# Substitutions in a minibinder against 5-formyltetrahydrofolate cyclo-ligase

The binder covered a surface of *Pigmentiphaga aceris* 5-formyltetrahydrofolate cyclo-ligase that combined an arginine-bearing helical face, exposed strand and loop residues, and a tyrosine-rich pocket. The structures and changes in binding described here were all computed, not measured.

Target: MDHSKMEARIASGHSATGTGAAANAGSDDKGVADVGTAAALRPQLRAARTAMSEDQRAQANDRIADYLDDWAVQGLTRPMRKGSAQRVLAAFWPLGPEPDLRDWLMRQSADPELMLALPVVVERDAPLVFKRWWPGAPMRDGAYGIAEPDHDQIVTPDVMLLPALGFTAQADRIGYGGGYYDRTLAGFDVAGRKVQTIAVAYACGLLAEGTHVPAPHDRRVDAVLSETGWTPKMPV

Starting binder, 77 residues: MSALEELKEYIDKVENEELKKEAKKRYDKIKKDGLDSITLEEIREVFLLFKKIAGIDLTNEQRFRLIDILQELFPIR

Each design was made from the best one so far, the working design, and compared with it.

## I56K

The binder's Ile56 sat in a loop without steady target contact. There was reason to expect that I56K strengthened binding, and it was kept. Lys56 made no steady contact either, and two contacts elsewhere disappeared, so the interface did not explain the gain.

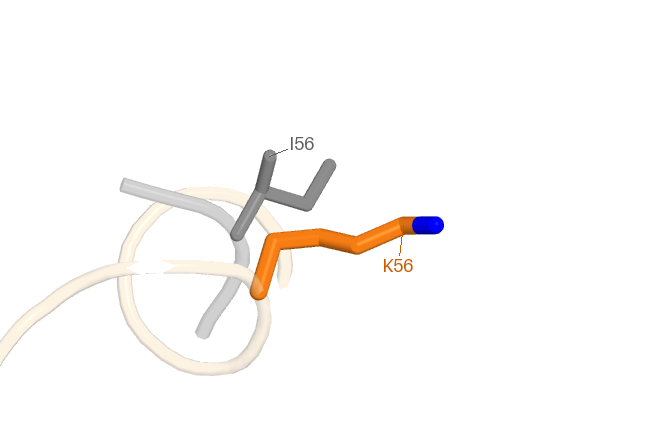
I56K, with no target residue near enough to draw; close-ups show old side chains in gray, new ones in orange and the target in blue. In every panel, a dashed line is a polar contact in that particular model; the text goes by what most predictions agree on, which may be fewer bonds.

## L35R+F64H

The binder's loop residue Leu35 hydrogen-bonded through its backbone to target Arg124, while Phe64 in helix 4 lay against target Arg57, Gly96 and Pro97. The pair weakened predicted binding and was dropped. Arg35 kept the backbone bond, but His64 lost Arg57. A smaller, more polar ring may have covered this patch less well, though neither substitution was tested alone.

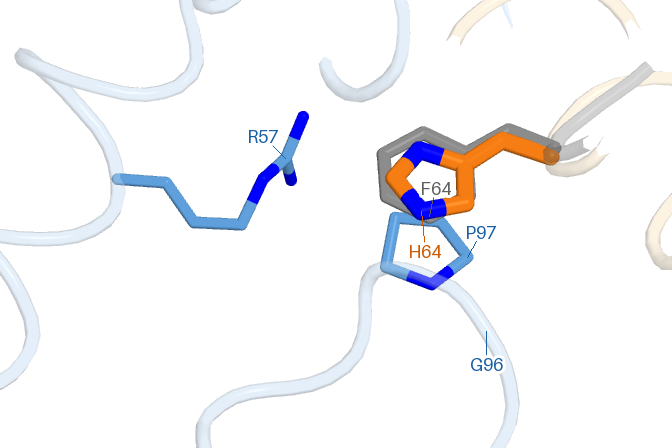
F64H beside target Arg57, Gly96 and Pro97.

## L40V

Leu40, in binder helix 3, nestled against the target's Val121 through Arg124 and Ala143. With L40V, the working design was predicted to remain the better binder. Val40 touched only Glu123 and Arg124, probably being too short to reach the nonpolar residues.

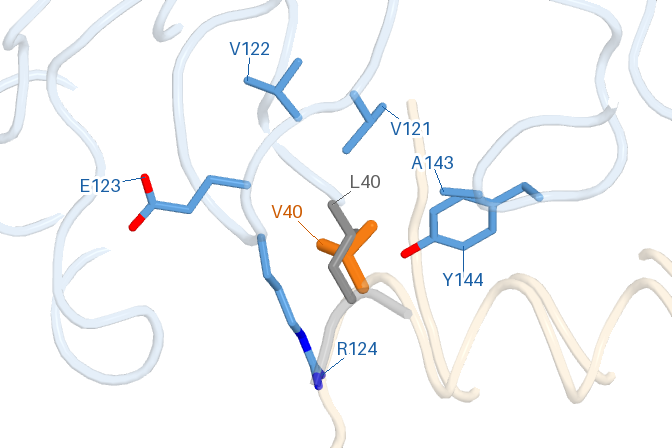
L40V near target Val121 through Arg124 and Ala143.

## P75Y

Pro75, in the binder's tail, rested on target Gly177. For P75Y, modelled binding deteriorated sharply. Tyrosine touched more of the target, including Tyr144, Tyr176 and Tyr180, but the binder shifted, and its Arg77 lost target Trp93, Glu98 and Pro163. The bulky ring probably unseated the tail.

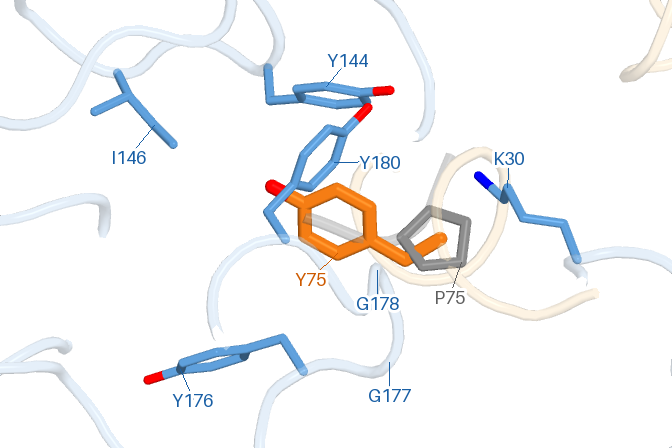
P75Y among target Tyr144, Tyr176, Gly177 and Tyr180.

## R77Y

The binder's terminal Arg77 paired with target Glu98, hydrogen-bonded to the Trp93 backbone and lay against Pro163, Tyr176 and Tyr181. Its own backbone bonded to Tyr180 and Tyr181. R77Y appeared inconsequential for predicted binding and was not kept. Tyrosine gave up the polar bonds but added target Leu128 and Ile146, so extra nonpolar contact may have compensated.

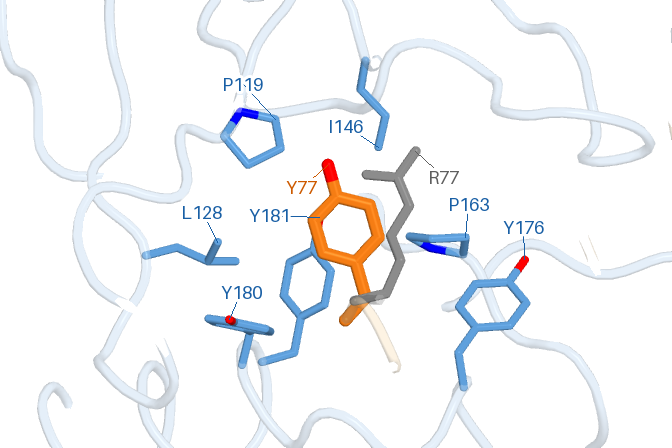
R77Y with target Leu128, Ile146, Pro163, Tyr176 and Tyr181.

## N60R+F64N

In binder helix 4, Asn60 hydrogen-bonded to target Glu54, and Phe64 covered Arg57, Gly96 and Pro97. Computationally, the double variant bound far less well than the working design. Arg60 formed a salt bridge with Glu54 but approached the like-charged Arg57, Asn64 touched only Pro97, and the binder moved. Repulsion, the missing ring or both could have been responsible.

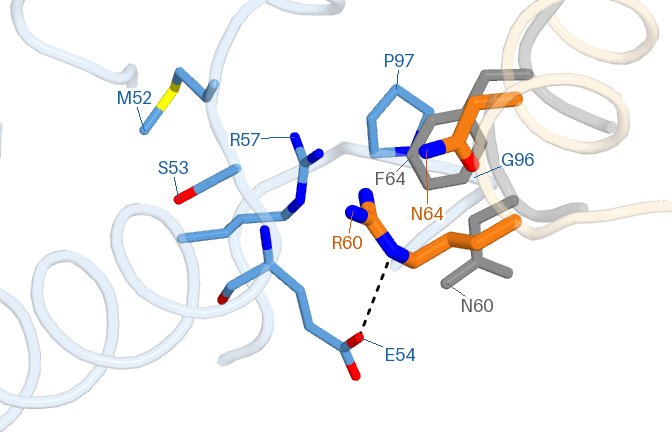
N60R+F64N near target Glu54, Arg57, Gly96 and Pro97.

## R77K

Binder Arg77 bridged to target Glu98 from within the tyrosine pocket. There was reason to expect weaker binding from R77K. Lysine retained the salt bridge and the Trp93 bond, but its backbone bonded to Tyr176 instead of Tyr180 and Tyr181. Given the tyrosine result, a large, flat group seemed to matter more than charge.

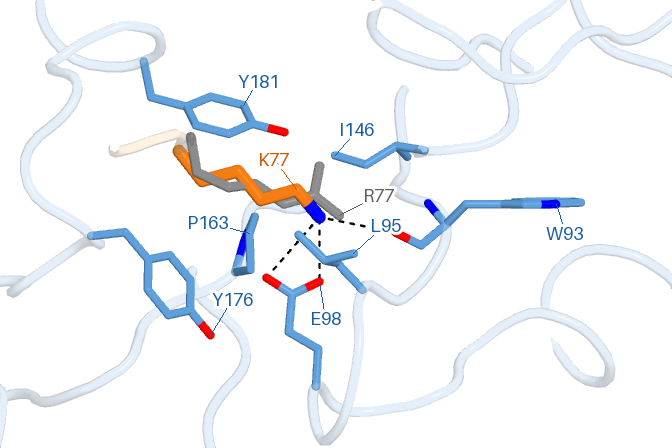
R77K with target Trp93, Glu98, Tyr176 and Tyr181.

## D68N

In the working design, Asp68 of helix 4 only leaned against target Arg46. D68N made predicted binding stronger and was carried forward. Asn68 kept that contact and hydrogen-bonded to target Thr50, as Asp68 had in the starting model. A neutral amide, able to donate and accept hydrogen bonds, may have been easier to bury here.

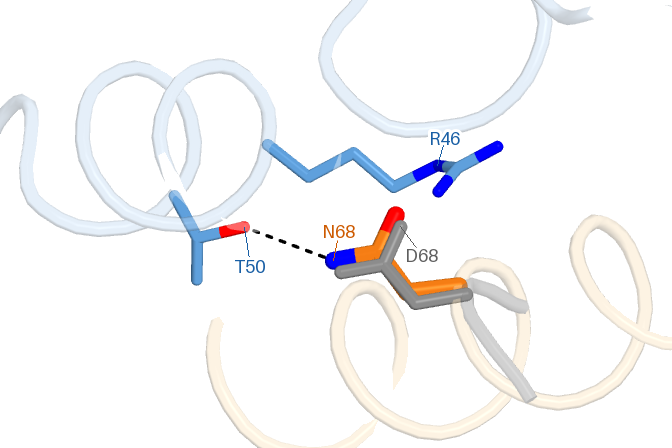
D68N beside target Arg46 and Thr50.

## L58K+Q71T

The binder's loop residue Leu58 had no steady target contact, and Gln71 in helix 4 only grazed target Arg46, Leu95 and Tyr176. This variant was predicted to outperform the working design and replaced it. Lys58 remained out of contact, while Thr71 hydrogen-bonded to Arg46 and binder Ile67 regained target Gly96. Threonine offered the more visible explanation, but this design could not separate the two.

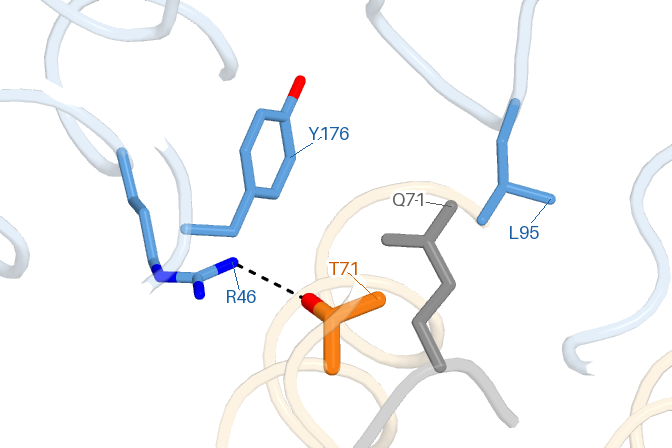
Q71T near target Arg46, Leu95 and Tyr176.

## I67V+N68E

Binder Ile67 lay on target Leu95 and Gly96, while Asn68 touched Arg46 and bonded to Thr50. For this pair, modelled binding deteriorated. Val67 kept both neighbors, and Glu68 traded the Thr50 bond for salt bridges with Arg46 and Arg49. The loss fitted a preference for a neutral residue at 68, although the smaller valine could also have contributed.

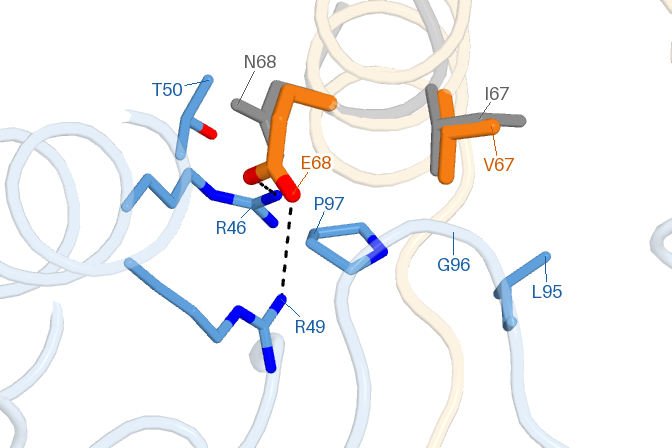
I67V+N68E with target Arg46, Arg49, Thr50, Leu95 and Gly96.

## L35F+R44Q

Binder Leu35 made its backbone bond to target Arg124. Arg44, in helix 3, stretched along target Arg140, Gly142 and Ala143 and hydrogen-bonded to the Asp141 backbone. The combination appeared detrimental to predicted binding. Both hydrogen bonds survived, but Gln44 lost Arg140 and the binder shifted. Contact with Arg140 may have been useful despite the like charges, though Phe35 could have shared the blame.

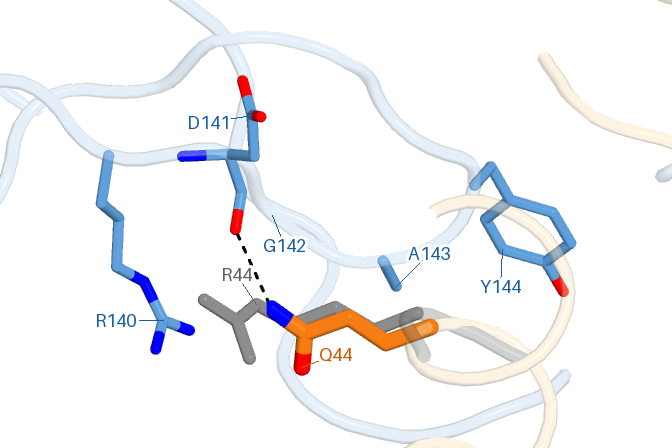
R44Q alongside target Arg140 through Tyr144.

## E61Q+R77S

Glu61 in binder helix 4 brushed target Thr50, and Arg77 occupied the tyrosine pocket. Computationally, this variant compared unfavorably with the working design. Gln61 stayed marginal. Ser77 made backbone bonds with target Tyr176 through Gly178 but lost Trp93, Glu98 and Pro163, and the binder was displaced. An underfilled pocket was the likelier cause, though it was not isolated.

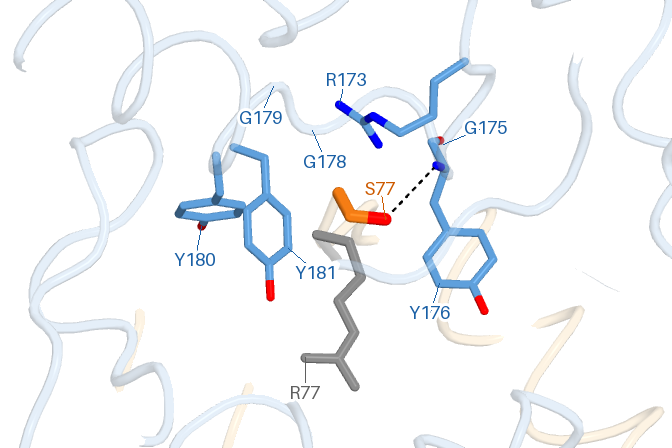
R77S near target Tyr176, Gly178, Tyr180 and Tyr181.

## R44N

Binder Arg44 spanned target Arg140 through Ala143. There was reason to expect that R44N weakened binding. Asparagine reached only Ala143, the binder moved, and its Leu40 lost target Arg124 and Ala143. As with glutamine, the side chain was probably too short for the whole stretch.

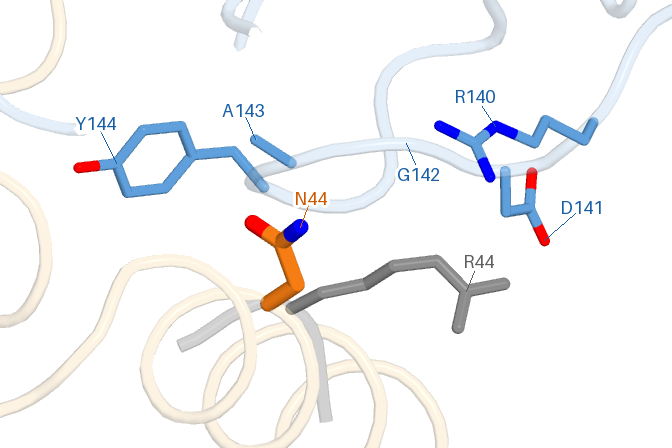
R44N alongside target Arg140 through Tyr144.

## L40H

Binder Leu40 by now touched target Tyr144 as well as Val121 through Arg124 and Ala143. L40H made predicted binding much weaker. Histidine hydrogen-bonded to the Val121 backbone but lost Arg124 and Tyr144, and the repositioned binder lost backbone bonds at its tail. Together with valine, this suggested that the site needed both leucine's reach and its nonpolar character.

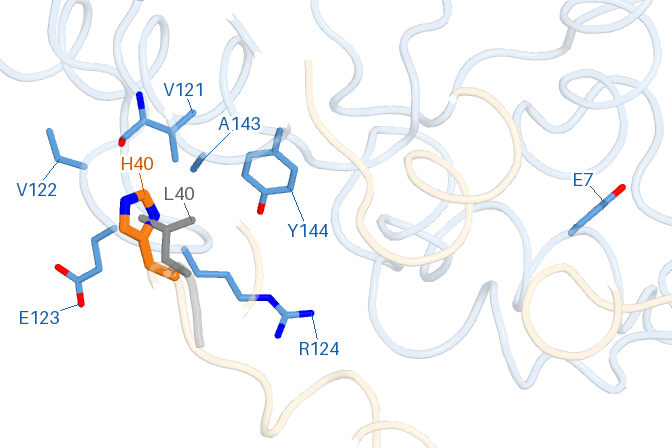
L40H among target Val121 through Arg124, Ala143 and Tyr144.

## E41D

Glu41, in binder helix 3, only skimmed target Arg140. E41D was predicted to match the working design and was not adopted. Aspartate made no steady contact, suggesting that the original one had contributed little.

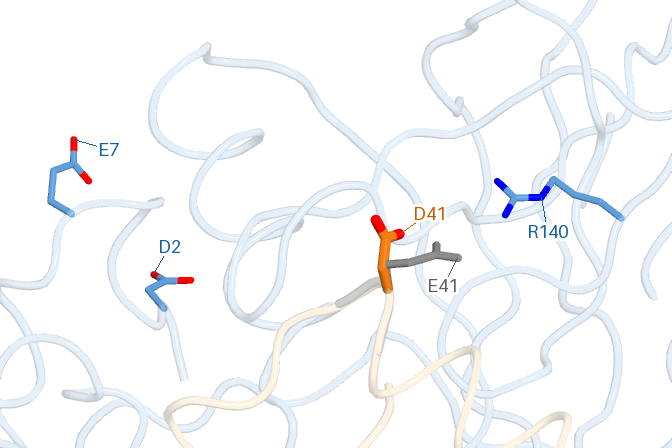
E41D near target Asp2, Glu7 and Arg140.

## T71Q

Binder Thr71 hydrogen-bonded to target Arg46. On reverting it to glutamine, modelled binding deteriorated. Gln71 also bonded to Arg46, but the binder shifted and its Ile67 lost target Gly96. This isolated a benefit from threonine, probably through its compact fit rather than the hydrogen bond alone.

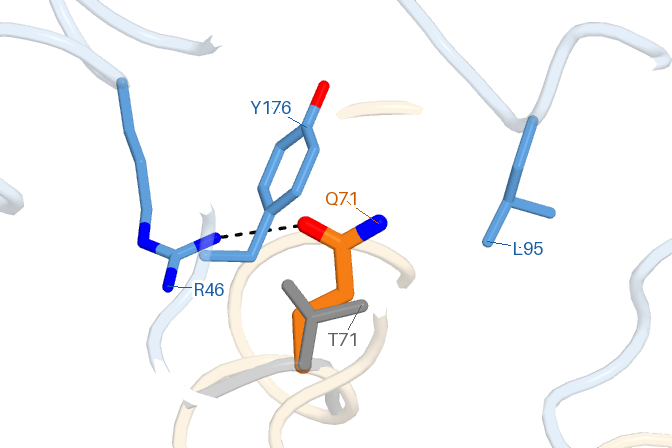
T71Q with target Arg46, Leu95 and Tyr176.

## T39W

The binder's loop residue Thr39 had slight contact with target Glu7. T39W appeared to make no difference to predicted binding and was left out. Tryptophan found no steady partner, so its bulk presumably added nothing to the interface.

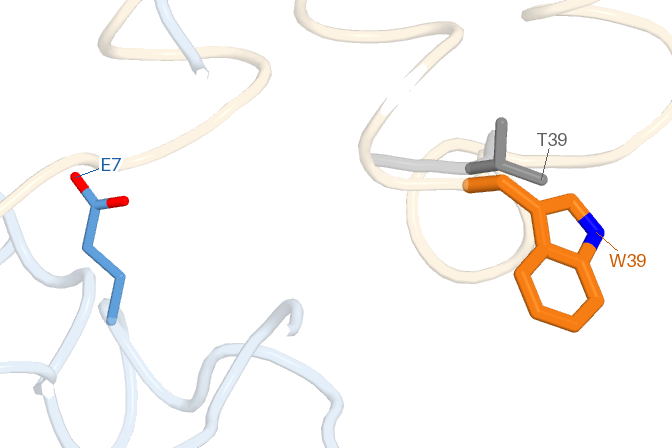
T39W near target Glu7.

## What this target wants from a binder

The best design carried I56K+L58K+D68N+Q71T. It was predicted to bind far better than the starting binder, with a confidently modelled interface.

Final binder: MSALEELKEYIDKVENEELKKEAKKRYDKIKKDGLDSITLEEIREVFLLFKKIAGKDKTNEQRFRLINILTELFPIR

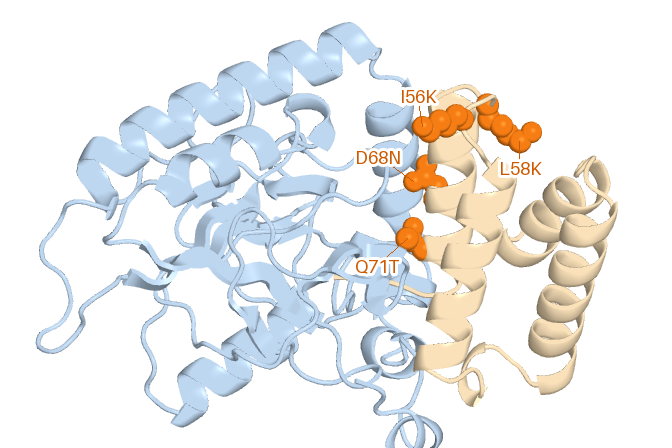
The final complex, with the target pale blue, the binder pale orange and the substituted side chains as orange spheres.

In binder helix 3, the predictions favored nonpolar leucine at 40, against target Val121, Val122 and Ala143, and long arginine at 44, reaching the Asp141 backbone. Binder Ile43, Phe47, Phe74 and Ile76 also gathered on target Tyr144, but were never varied.

In helix 4, they favored neutral asparagine at 68 and compact threonine at 71, facing target Arg46 and Thr50. Keeping Phe64 over target Arg57, Gly96 and Pro97 looked prudent, although it was only replaced in pairs. The tail did best with Pro75 and a large, flat side chain at 77, either arginine or tyrosine. Lys56 helped without any steady target contact, while Lys58's contribution remained unknown.

The predictions argued against shorter side chains at 40, 44 and 77, histidine at 40 and a bulky ring at 75. New salt bridges or extra contacts were no guarantee of improvement, especially when they came with a shift of the whole binder.